# Design review: a nanobody against a DUF4362 domain-containing protein

The target is a DUF4362 domain-containing protein from Bacillota.

Target sequence: MLLLCCACSAEPDRDAEEFQKDKDTVAQLDTALKKLENAESFHLKQENEEGQLVDVSIRKSSSSEDTTAKPSDDSKADAPYEFSGTYTDEKGTAYHIEQTRKSGLMAEVSIADTGLLSWGVNTIRWDKQTFEQTLENAVLEDYVRICETNDDQLHTCKVGELTVTFQTDADGYLIYHKSSRDQIMRTYTNINKEQVHFMNEI

Starting nanobody: EVQLVESGGGLVQPGGSLTLSCAASGFTFRRSPMAWYRQAPGKKRELVAYIAINGGTNYMKSVKGRFTISRDNAKNSVYLQMNSLRAEDTAVYYCAADDYDYDELYWGQGTLVTVSS

Here is the predicted structure of the unmutated complex.
């Protein structure tokens, strides 16, 4: 029986088991990244160290109607995502923000230097790559875990000064991610279930 | 059009130093985290150094203390100061940028660094 093979050693290979737990945790992050990369829509709340907050509904732009048969004078894909929601500054003042493929970003105040116009995809990718590189070069003798998981399935992984905390739902969709790369805490909900509502015509 | 142009590669003796530069255009540089990657022959491309928009940095273990990433938003440029170079640092070095974090990174063409006696 398969269970006997996995558990039949009287002396468990502790280093190999611990290493496999880290590989499984990093694979979970990879799965979450792929699901987010392919998502049609989601809701995002994100906050930086300064206490600035972006709380938006996001969807992929539906720009591609061009066929390969006859390229029009088609513009390049403009913004690949459209979004609508709220920026709240460090003093608690809220501003409406939105971006459509055609209008670009509409915001009364600059948010460019906040880091909060990023939805975390590349940050997650860089985190995952760092953990993968670390595991590929791991020495298994006296293996030291890089990840731990609490009772709520919150994962914390550390490599050098990089600390990443993340959580997924039962289907592997990302719920939460925080990386010391940008110190931005991100909460994701309604992946593939979010509706985006833009302000009426101006 | 996004463009990243690396320069500063070359041949250097072990223990030597090089500074790599990456000039960026075609996007809002100050909004982009920047990174250096490298790829040695027969190896996977690996992340070497990262710099956030606020200047925070991270390094791969084998280069920490020897390499320094920095950025100059006025010149739309990112740099990699490489000190105490070793033979295993021989690789093609690539600059990478995130424009809005929607899709894949943008990449430069690379600059070759050879560390050899």
């Amino acid at each position: 029986m398969l269970l006997l093979c996995c558990a039949c050693s009287a002396e468990p290979d502790r280093d190999a088991e611990e290493f496999q737990k880290d590989k499984d945790t990093v694979a979970q992050l990879d799965t979450a990244l792929k699901k987010l990369e392919n998502a049609e829509s989601f809701h995002l709340k994100q906050e930086n160290e300064e206490g600035q907050l972006v709380d938006v509904s996001i969807r992929k732009s539906s720009s591609s109607e061009d066929t390969t048969a006859k390229p029009s004078d088609d513009s390049k894909a403009d913004a690949p995502y459209e979004f609508s929601g709220t920026y709240t500054d460090e003093k608690g003042t809220a501003y409406h923000i939105e971006q459509t493929r055609k209008s670009g970003l509409m915001a009364e105040v600059s948010i460019a230097d906040t880091g909060l116009l990023s939805w975390g995809v590349n940050t997650i990718r860089w985190d995952k790559q760092t953990f993968e590189q670390t595991l590929e070069n791991a020495v298994l003798e006296d293996y030291v875990r890089i990840c731990e998981t609490n009772d709520d399935q919150l994962h914390t992984c550390k490599v050098g000064e990089l600390t990443v905390t993340f959580q997924t739902d039962a289907d592997g969709y990302l719920i939460y991610h925080k990386s010391s790369r940008d110190q931005i805490m991100r909460t994701y909900t309604n992946i593939n279930k979010e509706q985006v509502h833009f302000m009426n015509e101006i | 059009e996004v463009q990243l142009v690396e320069s500063g590669g070359g041949l250097v003796q072990p223990g030597g130093s090089l500074t790599l530069s990456c000039a960026a255009s075609g996007f809002t540089f100050r909004r982009s985290p920047m990174a250096w990657y490298r790829q040695a022959p027969g190896k996977k491309r690996e992340l070497v150094a990262y710099i956030a928009i606020n200047g925070g940095t991270n390094y791969m273990k084998s280069v920490k203390g020897r390499f320094t990433i920095s950025r100059d938003n006025a010149k739309n440029s990112v740099y990699l100061q490489m000190n105490s170079l070793r033979a295993e640092d021989t690789a093609v070095y690539y600059c990478a940028a995130d424009d809005y974090d929607y899709d894949e990174l943008y990449w430069g063409q690379g600059t070759l660094v050879t560390v050899s006696s």

However plausible they look, the structures and binding effects described here are all computed, not measured.

## CDR3 against target Pro80, Asn122 and Trp126

The first mutant changes binder Tyr102 to Asp, replacing a CDR3 ring that rests against target Pro80. It ranks far worse than the starting design, which remains the reference, the best design so far. The mutant cannot be placed on the target with confidence, so its contacts are unknown. A short, charged side chain is probably a poor substitute beside the nonpolar ring of a proline.

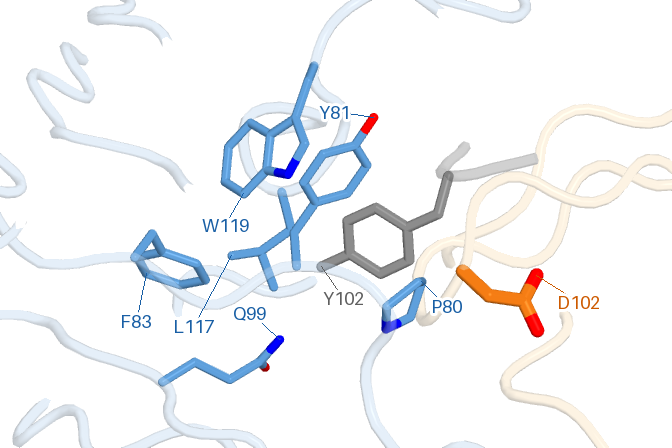
Binder Tyr102 to Asp, laid onto the earlier design's pose, with the old side chain gray, the new one orange and target residues, including Pro80, Tyr81 and Trp119, blue. Throughout, dashed lines are the polar contacts of just the one model drawn; the text goes by what most predictions agree on, which may be fewer bonds.

Binder Leu105 to Phe alters a residue that lies against target Asn122 and Trp126. The predicted effect is strongly negative, and Leu105 stays. No reliable binding geometry emerges. One possibility is that the space beside target Trp126 accepts a branched aliphatic group but not a longer, rigid ring.

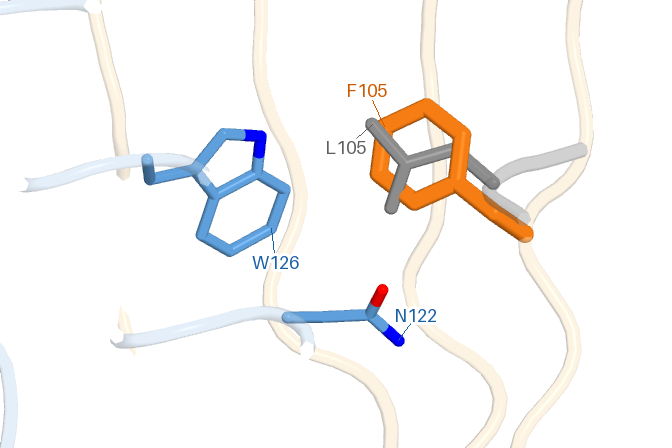
Binder Leu105 to Phe, beside target Asn122 and Trp126.

The next mutant combines binder Tyr102 to Asp with Leu105 to Phe, changing the contacts with target Pro80, Asn122 and Trp126 together. It comes out far behind in the prediction and is dropped. Its placement is again uncertain, and nothing suggests that either mutation compensates for the other.

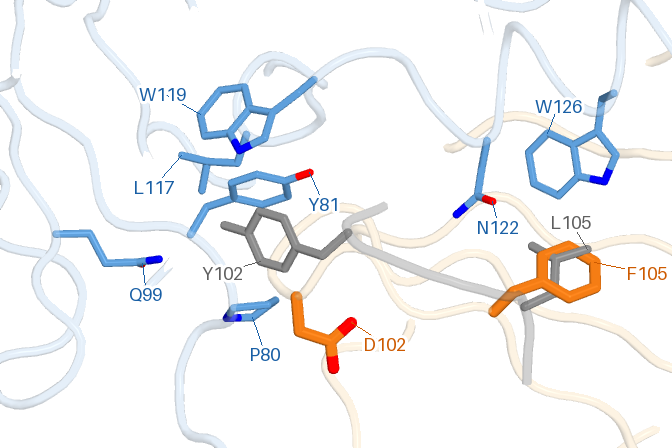
Binder Tyr102 to Asp and Leu105 to Phe, laid onto the earlier design's pose near target Pro80, Tyr81, Asn122 and Trp126.

## CDR1 against target Asp113

Binder Arg30 to Trp replaces a residue that forms a salt bridge with target Asp113. The mutation is predicted to be highly deleterious, leaving the starting design as the reference. There is no trustworthy model of the new contacts. Tryptophan is bulky and uncharged, so the loss of the charge pair is a likely cause.

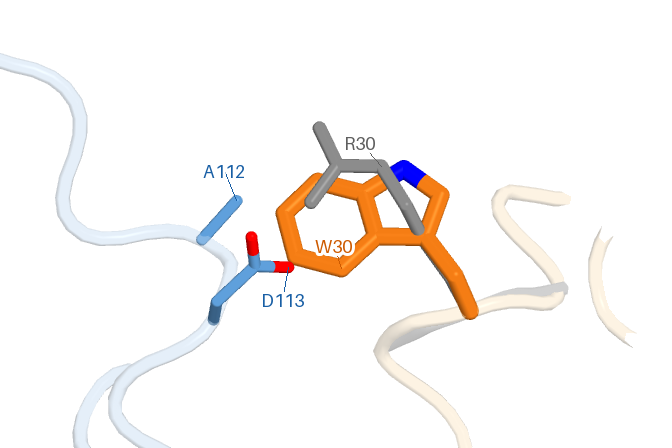
Binder Arg30 to Trp, laid onto the earlier design's pose beside target Ala112 and Asp113.

## CDR3 against the target loop at Lys76 and Pro80

Binder Tyr102 to Phe removes only the hydroxyl from the ring that meets target Pro80. This mutant ranks better and becomes the reference. Phe102 lies against both Lys76 and Pro80 of the target, and its backbone hydrogen-bonds to target Asn122. Elsewhere, binder Arg31 gains a hydrogen bond to the backbone of target Asp73.

A plain phenyl ring may suit the nonpolar surface of a proline and a lysine's carbon chain, letting the CDR3 backbone settle toward target Asn122. That reading also fits the poor showing of a charged aspartate here.

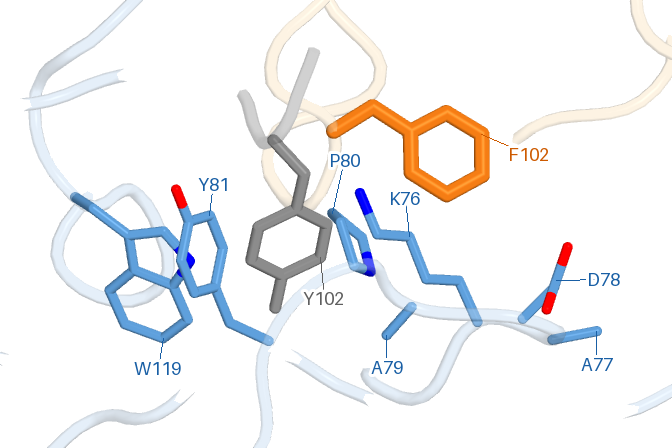
Binder Tyr102 to Phe, with target residues including Lys76, Ala79, Pro80 and Tyr81.

In the new reference, binder Asp99 leans on target Lys76 and hydrogen-bonds to it through its own backbone. Changing Asp99 to Thr is predicted to destabilize the complex greatly, so Asp99 is retained. The threonine finds no consistent partner, and the nanobody shifts on the target. Binder Arg31 leaves target Asp73 and Ala112 for a salt bridge with Glu50 and a hydrogen bond to the Asp113 backbone. Binder Ala52 meets target Arg181, while binder Leu47 comes away from target Trp126.

The negative charge near target Lys76 may help hold the whole nanobody in register. The contacts gained in the shifted position do not appear to repay those lost.

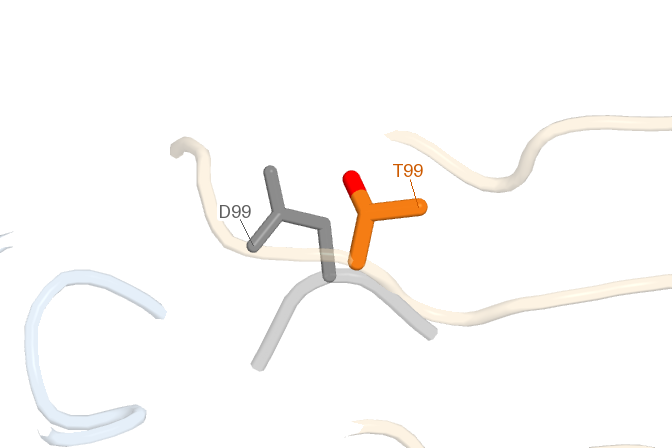
Binder Asp99 to Thr, with the old binder laid onto the new pose and no target residue near enough to be drawn.

## CDR1 between target Asp73 and Asp113

Binder Arg31 to Lys keeps the positive charge but changes the group that carries it. The arginine forms a salt bridge with target Asp74, hydrogen-bonds to the Asp73 backbone, and sits against Asp73 and Ala112. The mutant comes out behind in the prediction and is not kept.

Lys31 only grazes target Asp113, and the binder moves. Its Phe102 picks up target Ala79, but its Ala35 loses target Trp126 and its Asp99 loses the backbone hydrogen bond to target Lys76. Charge alone seems insufficient: arginine's broad, flat guanidinium can probably engage neighbouring acceptors in a way that lysine's amine cannot.

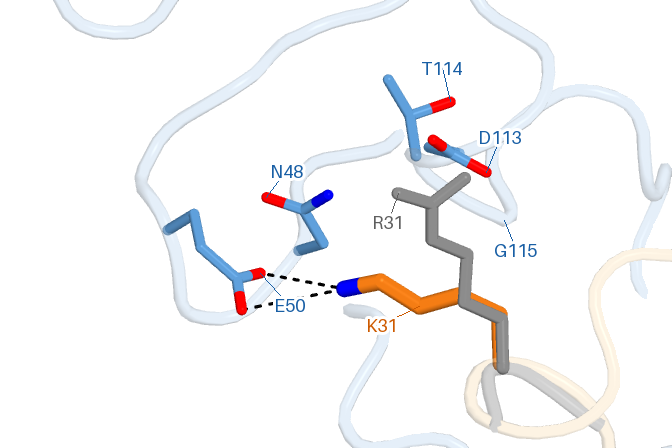
Binder Arg31 to Lys, with the old binder laid onto the new pose near target Asn48, Glu50 and Asp113.

Binder Thr28 to Arg puts a long, positive side chain where the threonine only brushes target Asp73. The predicted effect is negative, and the reference is unchanged. Arg28 makes only a marginal contact with target Ala112, and the binding position shifts. Binder Arg31 gives up its hydrogen bond to target Asp73 and its contact with Ala112 to pair with Asp113, while binder Arg30 loses its own salt bridge to that aspartate. The extra arginine appears to reshuffle existing pairs without finding an acidic partner of its own.

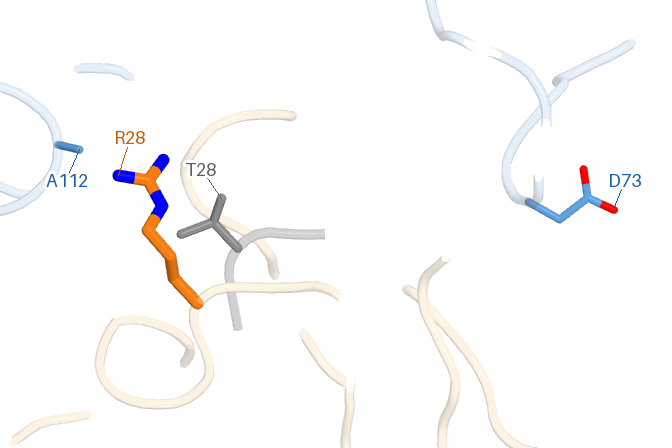
Binder Thr28 to Arg, with target Asp73 and Ala112.

## CDR3 along target Leu117, Asn122 and Trp126

Binder Leu105 to Phe is now made in the Phe102 background, where the leucine still contacts target Asn122 and Trp126. The mutant ranks far worse and is set aside. As before, it yields no dependable model of the complex. The same result in both backgrounds supports the idea of a local limit on size or shape.

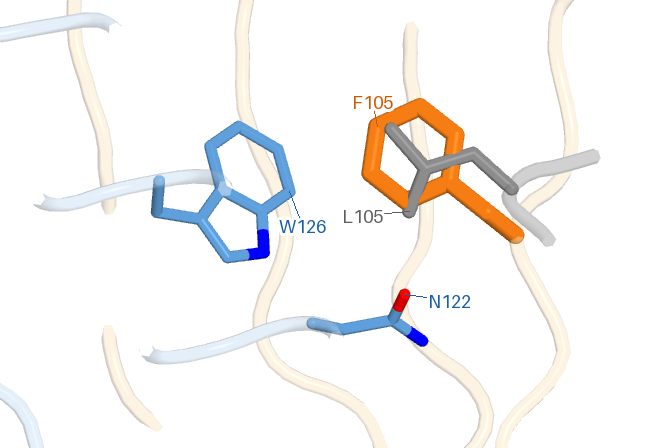
Binder Leu105 to Phe, shown with target Asn122 and Trp126.

Another mutant pairs binder Tyr100 to Phe with Leu105 to Phe. The tyrosine rests on target Leu117, and the leucine on target Asn122 and Trp126. Together the mutations are predicted to be strongly deleterious, and neither is carried forward. The complex is too uncertain for its contacts to be read. Since Phe105 alone produces a large setback, this says little about whether the Tyr100 hydroxyl matters.

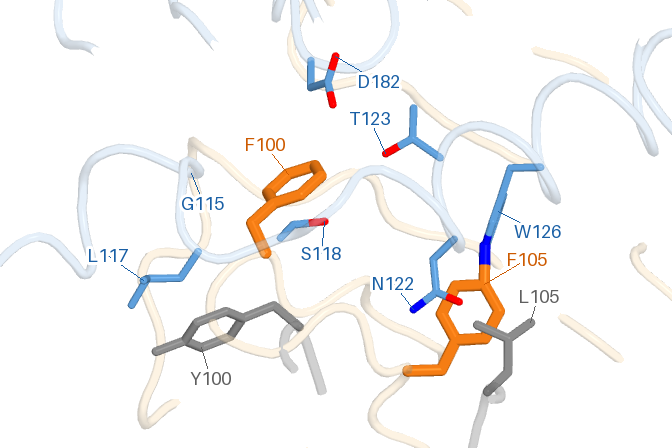
Binder Tyr100 to Phe and Leu105 to Phe, with target residues including Leu117, Ser118, Asn122 and Trp126.

## The CDRs around target Asp113 and Pro80

Binder Arg30 to Tyr exchanges the salt-bridge partner of target Asp113 for a neutral, polar ring. In the prediction it comes out far behind, so Arg30 stays. Tyr30 settles against target Ala112, but the salt bridge is gone. So are the hydrogen bond from binder Arg31 to target Asp73 and those from the backbones of binder Asp99 and Phe102 to target Lys76 and Asn122, respectively. As with tryptophan, an aromatic surface seems unable to replace the charge pair, which may also steady contacts as far away as CDR3.

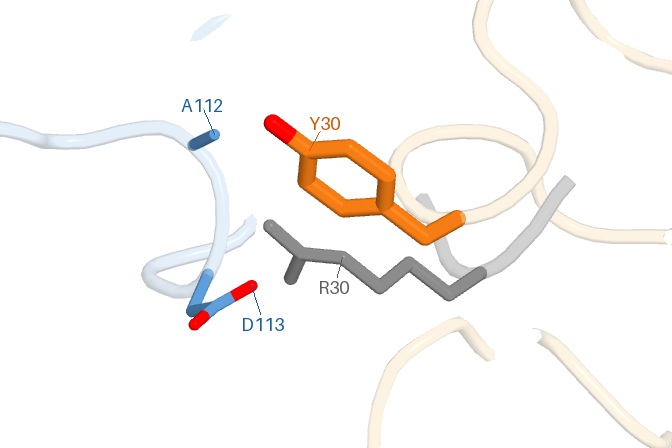
Binder Arg30 to Tyr, beside target Ala112 and Asp113.

Binder Ile53 to Gln, in CDR2, comes together with Phe102 to Tyr. Ile53 lightly touches target Ala112, Asp113 and Gly115, while Phe102 contacts target Lys76 and Pro80 and makes its backbone hydrogen bond to Asn122. The pair is predicted to destabilize the complex substantially, and the reference stands.

Gln53 keeps only a faint contact with target Gly115. Tyr102 still meets target Lys76 and Pro80 but lacks the bond to Asn122. Restoring the hydroxyl undoes an earlier gain and probably explains part of the drop, although the share due to Gln53 is not isolated.

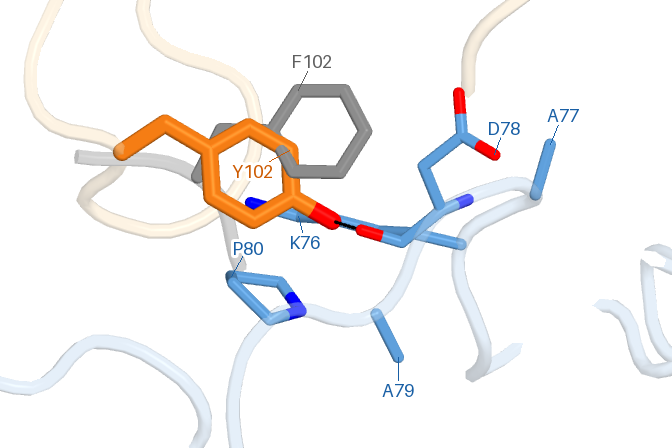
Binder Phe102 to Tyr, beside the target stretch from Lys76 to Pro80.

Binder Ile53 to Thr is likewise combined with Phe102 to Tyr, altering the same light contacts near target Asp113 and the same ring beside target Lys76 and Pro80. This mutant ranks far worse and is not adopted. Thr53 has no lasting contact, and Tyr102 lies against target Lys76, Ala79 and Pro80 without bonding to Asn122. Backbone hydrogen bonds from binder Asp99 to target Lys76 and from binder Asp103 to target Arg125 also disappear. Position 53 may prefer a nonpolar side chain, but both polar replacements come with Tyr102, so that remains tentative.

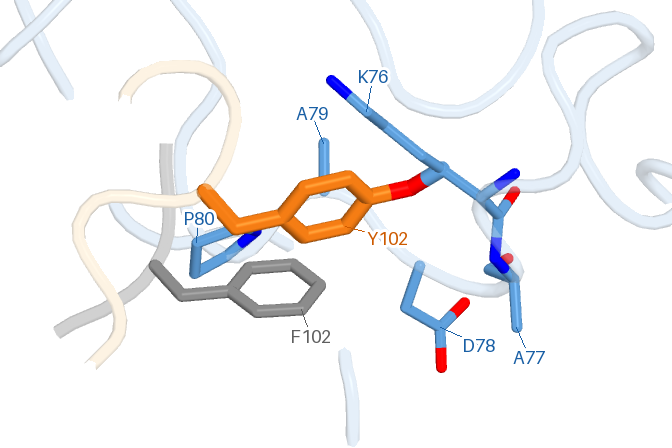
Binder Phe102 to Tyr, with target Lys76, Ala77, Asp78, Ala79 and Pro80.

## The CDR3 tip beside target Lys76

Binder Asp101 to Trp and Phe102 to Thr change adjacent residues. In the starting model Asp101 hydrogen-bonds along target Ser118 to Asn122, but in the current reference it merely rests against target Lys76. Phe102 contacts target Lys76 and Pro80, with its backbone bonded to Asn122. The mutant comes out ahead in the prediction, and both mutations enter the reference.

Trp101 keeps the contact with target Lys76 and extends to Phe83, Gln99 and Leu117. Thr102 gives up the ring's contacts but preserves the backbone bond to target Asn122. Binder Arg31 adds a salt bridge with target Asp113, while binder Asp99 loses its backbone bond to target Lys76.

The large indole plausibly covers a partly hydrophobic patch that aspartate cannot use, and the smaller threonine may make room for it. Neither mutation is tested alone, so the credit belongs to the pair. In this setting, position 102 evidently does not need a ring.

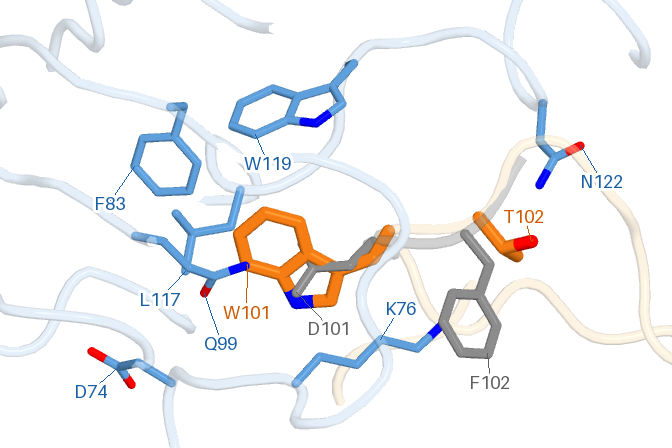
Binder Asp101 to Trp and Phe102 to Thr, with target residues including Lys76, Phe83, Gln99, Leu117 and Asn122.

## CDR1 and CDR2 against target Asp113 and Arg181

Binder Arg30 to Leu is combined with Asn58 to Arg. Arg30 forms its salt bridge with target Asp113, and Asn58 hydrogen-bonds to target Arg181. The predicted effect is strongly negative, and neither mutation is kept. No convincing placement is found, so contacts cannot explain the result. Leucine cannot pair with an aspartate, and Arg58 would bring a positive charge close to target Arg181. Either or both could be responsible.

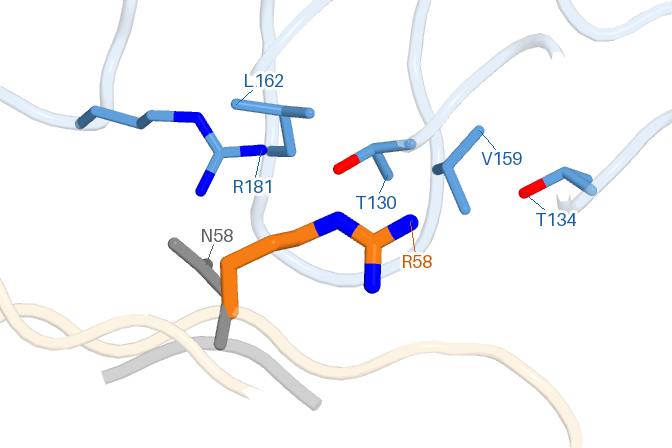
Binder Asn58 to Arg, with target residues including Thr130, Leu162 and Arg181.

## The whole interface

The best design overall differs from the start by binder Asp101 to Trp and Tyr102 to Thr, the latter reached by way of Phe102. It ranks far better than the starting nanobody, and its interface is predicted with confidence.

Final nanobody: EVQLVESGGGLVQPGGSLTLSCAASGFTFRRSPMAWYRQAPGKKRELVAYIAINGGTNYMKSVKGRFTISRDNAKNSVYLQMNSLRAEDTAVYYCAADDYWTDELYWGQGTLVTVSS

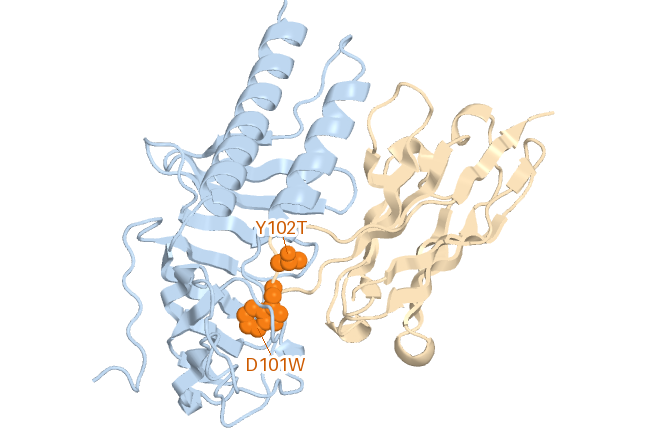
The whole final complex, with the target pale blue, the binder pale orange and the side chains that differ from the start as orange spheres.

The predictions favor a binder that surrounds target Trp126 with a close-fitting, largely nonpolar surface, here made by binder Pro33, Ala35, Leu47, Tyr50 and Leu105. Of these, only position 105 is mutated, and it prefers leucine to phenylalanine. Polar contacts border this core: binder Tyr37 hydrogen-bonds to target Trp126 and Gln129, binder Asn58 to target Arg181, and binder Lys44 pairs with target Glu136. Their individual contributions are untested.

In CDR3, the favored arrangement keeps an acidic Asp99 by target Lys76 and places a large aromatic Trp101 against target Phe83, Gln99 and Leu117, together with a small, neutral Thr102. Target Asn122 is held by binder Asp98 and the backbones of binder residues 102 and 104. In CDR1, the predictions favor arginine at both 30 and 31, the first for target Asp113 and the second for target Asp73, Asp74 and Asp113.

On the binder, the predictions argue against removing the charge at 30 or 99, substituting lysine at 31, adding an arginine at 28, and placing aspartate or tyrosine at 102 or phenylalanine at 105. Polar residues at 53 and arginine at 58 are also suspect, though they appear only alongside other mutations.